Engineer: The target is the DUF3253 domain-containing protein from Rhodospirillum rubrum.

Target sequence: MPRPLPEARLVRETILDLCRAKGGGKTLCPTDIAKALVREGEDWHPYLAPVRREAFALAKAGEIGVFRKGKPIDPGAAHGVIRLGLPVAAPAEAAEGGEAP

Starting minibinder: QAAEESEDEEERRMIRDFWRWANRTIRRLARNGASRESIRELRRVIYQGFEQFGGAAARLVARLARMLERLEQ

A model of the two together, with the target as the first chain:
């Protein structure tokens, strides 16, 4: 009874939704995302790697932040337990007149 | 304080939880007869899931890999 892993789009949307629901200055664990992706009774463990992969993609695009011990870190250097949240610095859409990536 | 969660304790809890899940799943496949596809998929899930822990879980991953090799023989 294989279960297809969720599409990358659904995973990314779920990450964004939960980070927004948590609000600025707060974080959540990738396990929280994995549990939100499964139905009642489903095993969330296989979903953790897809969640981490998509979270790193969002972080590299500037859409979320990756944190360790309360401080933002580079997703490429992340190891061990990480947490996810809204970016510490606002994306440059309208805030400071910003920098293009 | 000792009463507050630390990221180190959270990491140990995650490693323990993942290891227990993986161990149970391998043993269930061993008892019930596992297809090569099921073993391959479980190996992928295990390796990808433990990737985040790096060296902290290396001994446990090696143990799980040995168990999976026995199923393949």
């Amino acid at each position: 009874m294989p279960r297809p892993l969720p599409e990358a789009r659904l995973v990314r949307e779920t990450i964004l939704d939960l980070c927004r629901a948590k609000g600025g200055g707060k974080t959540l664990c990738p396990t929280d995302i994995a549990k939100a992706l499964v139905r009642e009774g489903e095993d969330w463990h296989p979903y953790l790697a897809p969640v981490r992969r998509e979270a790193f993609a969002l972080a590299k695009a500037g859409e979320i932040g990756v944190f360790r011990k309360g401080k933002p870190i580079d997703p490429g250097a992340a190891h061990g337990v990480i947490r996810l949240g809204l970016p510490v610095a606002a994306p440059a859409e309208a805030a400071e007149g910003g920098e293009a990536p | 304080q000792a009463a507050e969660e630390s990221e180190d304790e959270e990491e140990r809890r995650m490693i323990r939880d993942f290891w227990r899940w993986a161990n149970r799943t391998i043993r269930r496949l061993a008892r019930n007869g596992a297809s090569r596809e099921s073993i391959r998929e479980l190996r992928r899930v295990i390796y990808q899931g433990f990737e985040q822990f790096g060296g902290a879980a290396a001994r446990l991953v090696a143990r799980l890999a040995r168990m999976l090799e026995r199923l393949e023989q």

Analyst: All structures and effects on binding here are computed by a model, not measured.

Engineer: What do Trp21→Tyr, Glu41→Tyr and Phe53→Tyr do to the binder?

Analyst: Together they are computed to be favorable, and this mutant becomes the baseline. The starting design has no reliable placement. Now Tyr21 in helix 1 rests against target Asp43, His45 and Pro46, while in helix 2, Tyr41 meets target Pro2 and Tyr53 meets target Gly80. No single tyrosine can take the credit.

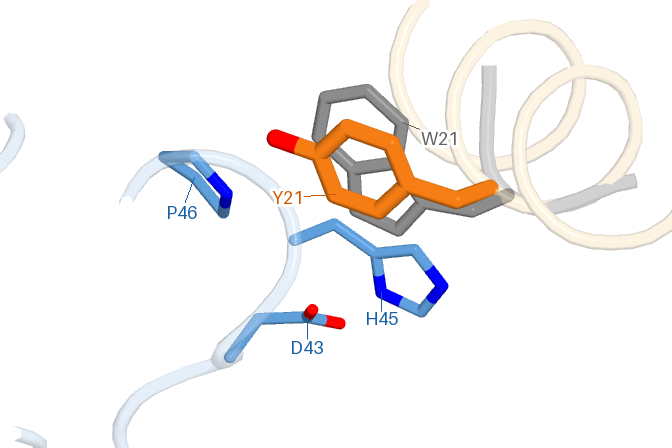
Trp21→Tyr beside target Asp43, His45 and Pro46, with the old side chain gray, the new one orange and target residues blue. Only one of the repeated predictions is pictured each time, with dashes for its possible hydrogen bonds; the description keeps to bonds found in a majority of the models.

Engineer: What about Glu7→Asp with Gln52→Ile?

Analyst: That mutant is far less likely to bind, by the model. In the baseline, Glu7 lies against target Lys69, and Gln52 hydrogen-bonds to target Arg52, His79 and Gly80. The mutant cannot be placed reliably, so which contacts survive is unknown.

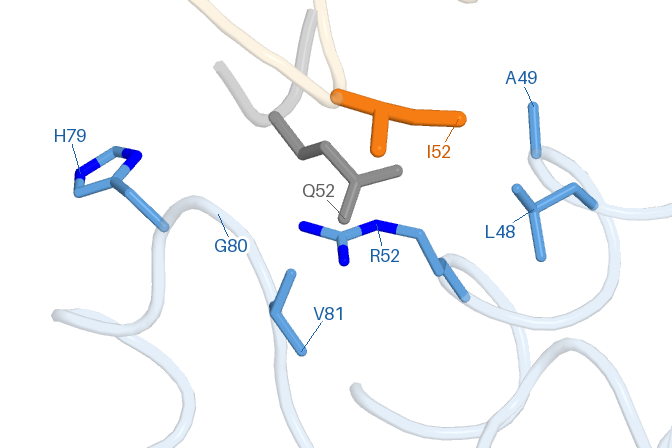
Gln52→Ile near target Arg52, His79 and Gly80.

Engineer: And Asp8→Glu with Glu37→Ala?

Analyst: The pair is computed to be unfavorable. Neither position holds a steady target contact before or after. Binder Gln52 loses its backbone hydrogen bond to target His79, so the effect may be indirect.

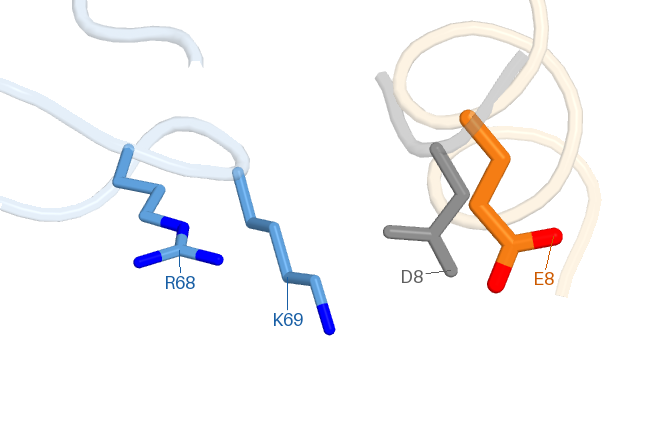
Asp8→Glu with target Arg68 and Lys69.

Engineer: How do Glu4→Gly, Glu11→Gln, Glu37→Ala and Gln52→Ile fare?

Analyst: By the model, binding becomes less likely, and no dependable arrangement emerges. Previously, Glu4 grazes target Lys69, and Glu11 target Gly80 and Val81. Isoleucine lacks the side-chain hydrogen bonding of binder Gln52, but the mutations' effects cannot be separated.

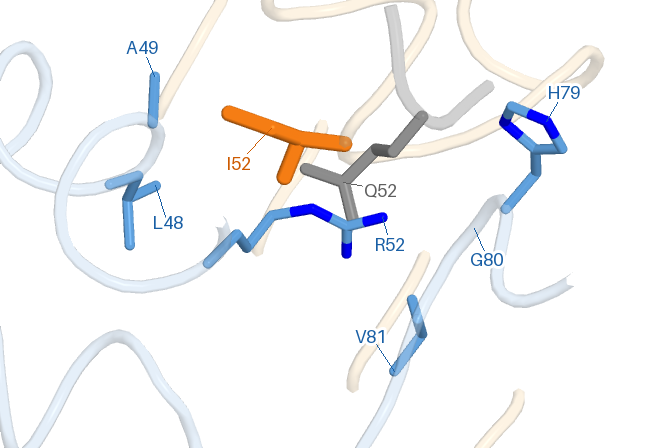
Gln52→Ile with target Leu48, Arg52, His79 and Val81.

Engineer: What happens with Phe18→Asn, Glu37→Ala and Glu51→Asn?

Analyst: They are computed to be strongly unfavorable, leaving the binder's position uncertain. Baseline Phe18 sits against target His45 and Leu48, while Glu51 only brushes target His79. A small polar amide plausibly cannot replace that ring's packing.

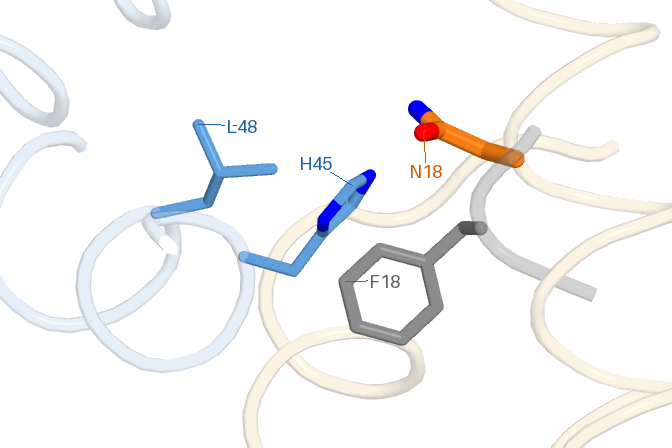
Phe18→Asn beside target His45 and Leu48.

Engineer: And Arg24→Gln, Ser38→Ala, Glu51→Asn and Tyr53→His?

Analyst: The model makes this mutant much less likely to bind and cannot settle its placement. Baseline Arg24, Ser38 and Glu51 only skim target Asp43, Pro2 and His79, respectively. Tyr53 covers target Gly80, so shrinking that ring is one possible cause.

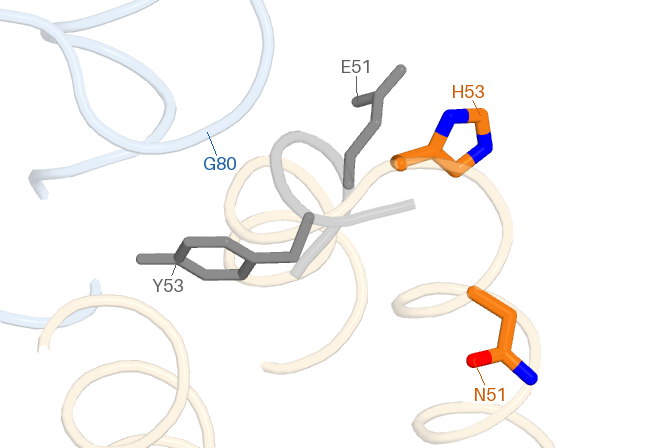
Tyr53→His and Glu51→Asn overlaid on the baseline pose, with target Gly80.

Engineer: What about Asp17→Asn with Arg24→His?

Analyst: These helix 1 mutations are computed to be highly unfavorable, with no trustworthy complex. Beforehand, Asp17 hydrogen-bonds to target His45, and Arg24 hardly reaches target Asp43. Neutral asparagine may be a poorer partner for that histidine, though it is not tested alone.

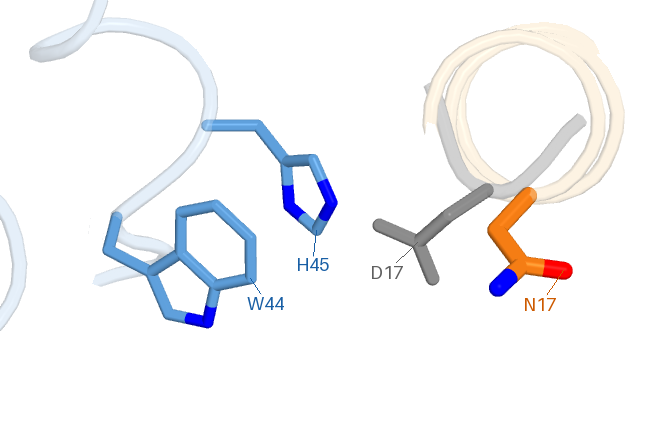
Asp17→Asn overlaid on the baseline pose, beside target Trp44 and His45.

Engineer: How about Glu7→Asp with Gln48→Glu?

Analyst: This mutant is more likely to bind, by the model, and becomes the baseline. Asp7 keeps the contact with target Lys69 and adds a salt bridge to target Arg68. Gln48 merely grazes target Ala49, whereas Glu48 pairs with target Arg53. The new charge pairs may outweigh the backbone hydrogen bond that binder Gln52 loses to target His79.

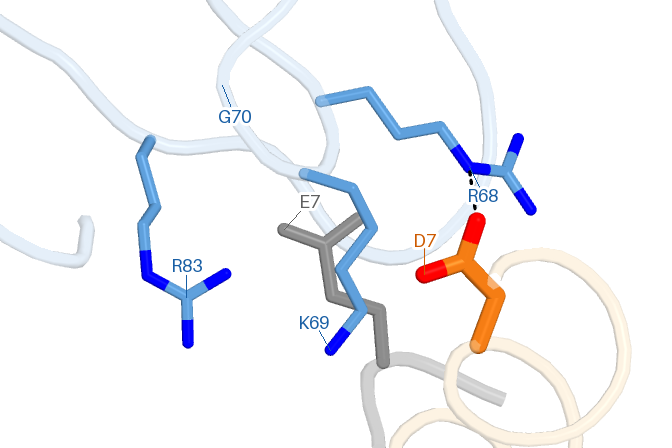
Glu7→Asp near target Arg68, Lys69, Gly70 and Arg83.

Engineer: What do Ser6→Thr, Glu10→Ala, Met14→Glu and Gln52→Ile do?

Analyst: They are computed to be strongly favorable, and all enter the baseline. Ile52 gives up glutamine's hydrogen bond to target Arg52 but still leans on it, adds packing against target His79 and Ile82, and keeps the backbone bond with target Gly80. Binder Gly49 gains a backbone hydrogen bond to target Arg52. Glu14 contacts target Val81 more fully than methionine, Ala10 eases away from it, and position 6 stays off the interface.

Better nonpolar packing may contribute, but Ile52 also appears in earlier unfavorable mutants, so any benefit seems to depend on the surrounding sequence.

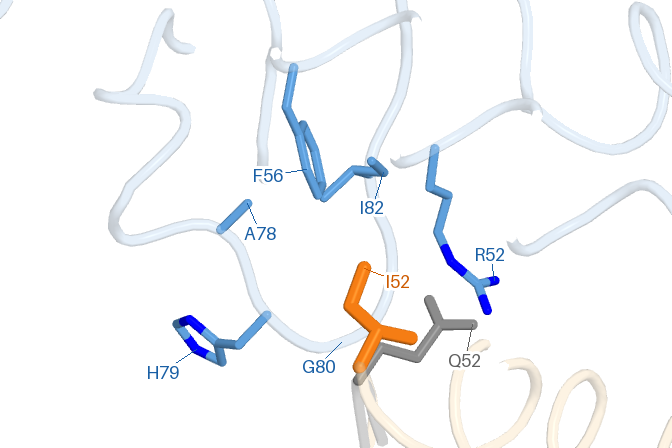
Gln52→Ile among target Arg52, Phe56, His79, Gly80 and Ile82.

Engineer: And Gln1→Ala, Asp7→Asn, Glu11→Lys and Tyr41→Phe?

Analyst: Binding is far less likely, by the model, and the placement is unresolved. In the baseline, Asp7 contacts target Lys69, Glu11 skims target Gly80 and Val81, Tyr41 meets target Pro2, and Gln1 is free. Losing acids and adding lysine may suit this basic surface poorly.

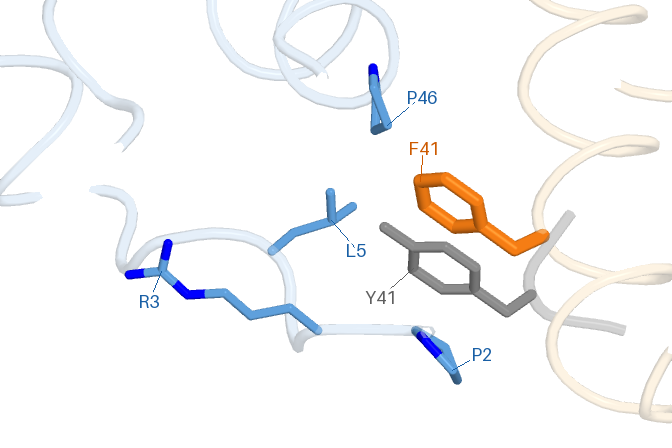
Tyr41→Phe overlaid on the baseline pose, near target Pro2, Arg3, Leu5 and Pro46.

Engineer: What about Gln1→Asn, Glu14→Leu and Ile52→Tyr?

Analyst: That set is computed to be very unfavorable. Tyr52 retains target Arg52 and Gly80 but loses the packing against target His79 and Ile82, and binder Gly49 loses its hydrogen bond. Leu14 leaves target Val81 and only brushes target Cys29 and Thr31; position 1 stays free. Tyrosine may be too bulky here, though leucine could share the blame.

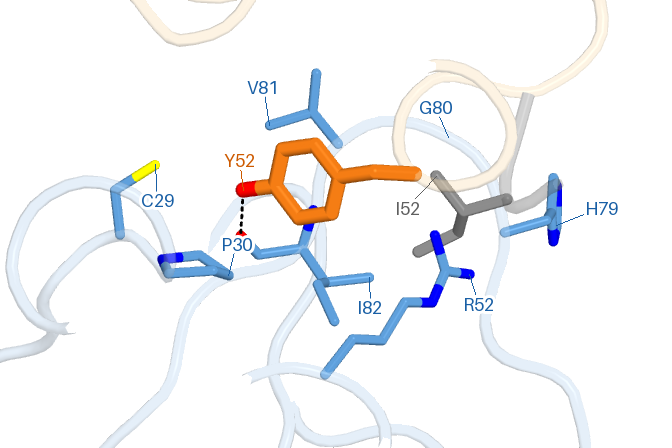
Ile52→Tyr among target Arg52, His79, Gly80 and Ile82.

Engineer: How do Glu4→Gly, Ala10→Glu, Glu14→Gln and Glu69→Arg fare?

Analyst: They leave the design much less likely to bind, by the model, with no clear docking position. Baseline Glu14 rests on target Val81, which Ala10 grazes; Glu4 and Glu69 have no lasting partner. Disturbing the Val81 contact or reducing negative charge could matter.

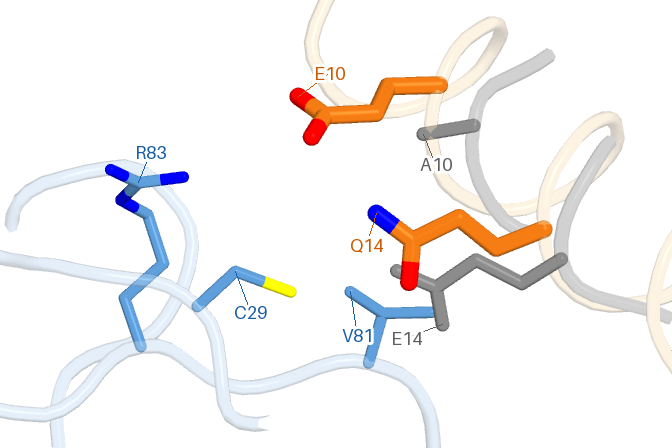
Glu14→Gln and Ala10→Glu near target Cys29, Val81 and Arg83.

Engineer: And Glu11→Trp, Glu14→Tyr, Tyr21→Glu and Gly49→Asp?

Analyst: The computed effect is strongly unfavorable, and no reliable complex results. Large rings replace the acids beside target Val81, while the ring against target Asp43, His45 and Pro46 disappears. Aspartate also adds bulk where binder Gly49 bonds to target Arg52. Any of these could spoil the fit.

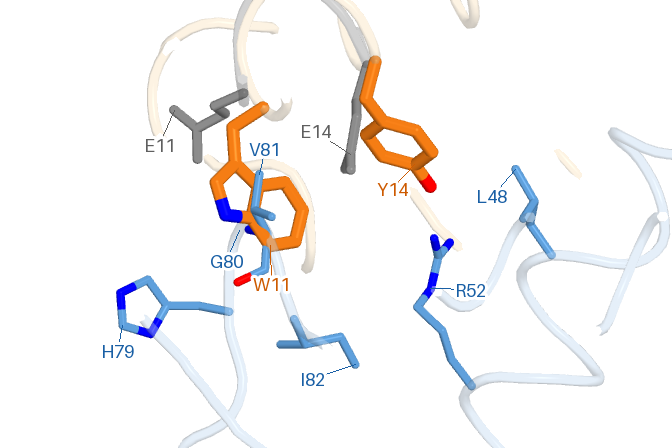
Glu11→Trp and Glu14→Tyr overlaid on the baseline pose, with target Arg52, Gly80 and Val81.

Engineer: What happens with Gln1→Pro, Glu37→Ala and Val61→Ala?

Analyst: By the model, this mutant is far less likely to bind. None of these positions steadily touches the target before or after. Yet binder Glu14, Gly49 and Ile52 lose contacts with target Val81, Arg52 and His79, respectively, while Glu48 gains one with target Ala49. Shrinking Val61 in helix 3 might alter the binder's own packing.

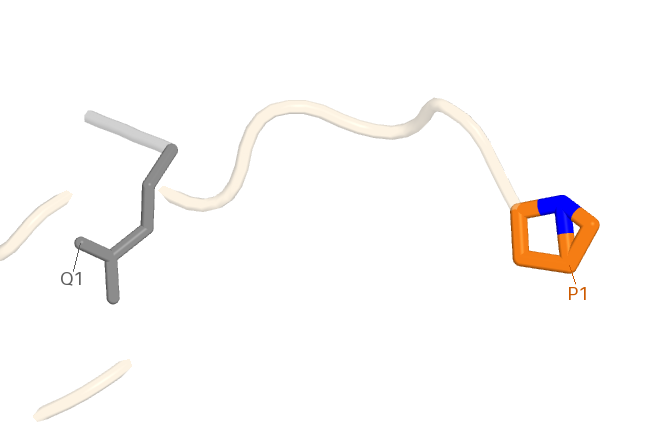
Gln1→Pro with the old binder overlaid on the new pose and no target residue close enough to draw.

Engineer: What about Gln1→Pro, Asp7→Glu and Gly55→Pro?

Analyst: They are computed to be highly unfavorable. Glu7 stays against target Lys69, adding a hydrogen bond to its backbone and a salt bridge to target Arg68, while positions 1 and 55 remain off the interface. The contacts do not explain the result; proline may strain helix 3.

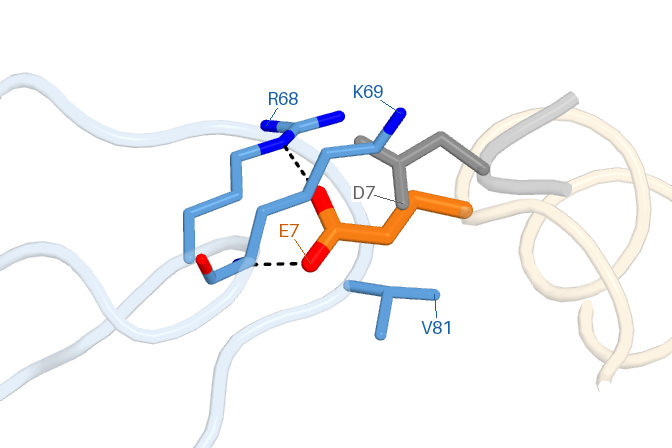
Asp7→Glu near target Arg68, Lys69 and Val81.

Engineer: And Ala10→Gln, Tyr21→Phe, Ser38→Arg and Gly49→Ala?

Analyst: The model finds binding much less likely, and the binder shifts. Phe21 keeps tyrosine's partners, Gln10 settles against target Val81, and position 38 grazes target Met1 instead of Pro2. Ala49 loses the bond to target Arg52, perhaps because its methyl group prevents close approach. Binder Glu14, Phe18 and Ile52 also lose packing, despite new contacts elsewhere, including a salt bridge from binder Glu51 to target Arg53.

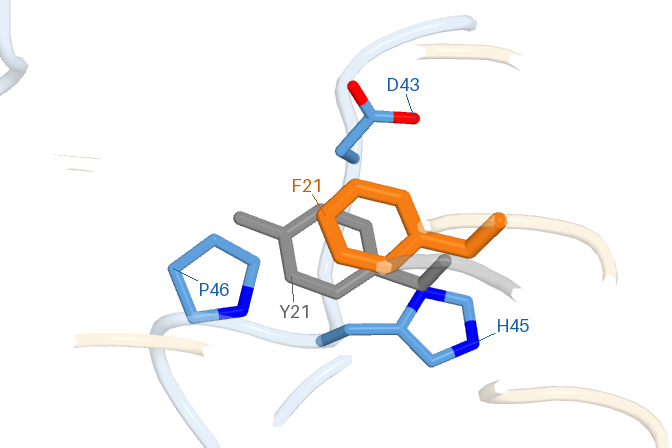
Tyr21→Phe beside target Asp43, His45 and Pro46.

Engineer: How about Arg20→Gln with Val61→Ala?

Analyst: This pair is computed to be very unfavorable, with no dependable placement. Neither original residue steadily contacts the target, so the interface offers no explanation. Both mutants carrying Ala61 fare badly, hinting at a structural role for valine without proving one.

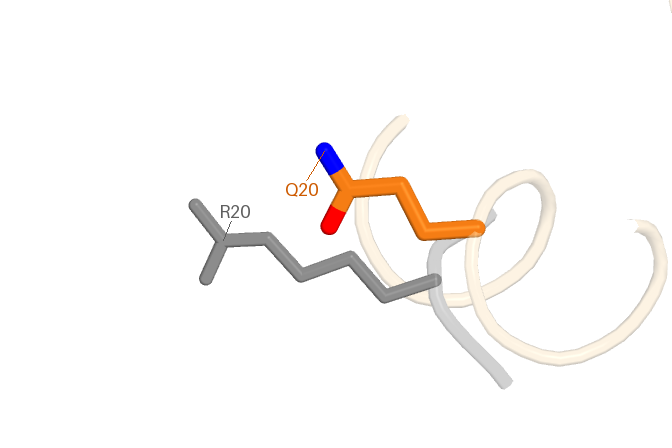
Arg20→Gln, with no target residue close enough to draw.

Engineer: Which design comes out best overall?

Analyst: The baseline carrying Ser6→Thr, Glu7→Asp, Glu10→Ala, Met14→Glu, Trp21→Tyr, Glu41→Tyr, Gln48→Glu, Gln52→Ile and Phe53→Tyr. By the model, it is far more likely to bind than the start, and its interface is predicted with confidence.

Final sequence: QAAEETDDEAERREIRDFWRYANRTIRRLARNGASRESIRYLRRVIYEGFEIYGGAAARLVARLARMLERLEQ

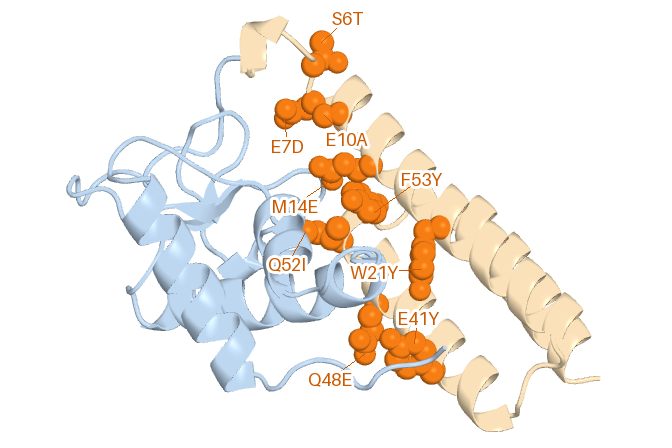
The final complex, with the target pale blue, the binder pale orange and side chains that differ from the start as orange spheres.

Engineer: What does this target want from a binder?

Analyst: The predictions favor aromatic packing: binder Phe18 and Tyr21 around target His45, Tyr41 on target Pro2, and Tyr53 on target Gly80. Helix 2 also supplies Val45 against target Pro46, tiny Gly49 beside target Arg52, and branched, nonpolar Ile52 against target Arg52, His79 and Ile82.

They also favor acids at binder positions 7, 14 and 48. In the final complex, these contact target Lys69, Val81 and Arg52, respectively, without the earlier salt bridges.

The predictions argue against stripping those rings or acids, enlarging positions 49 or 52, and disturbing helix 3. Since every mutant combines mutations, each single-position preference remains an inference.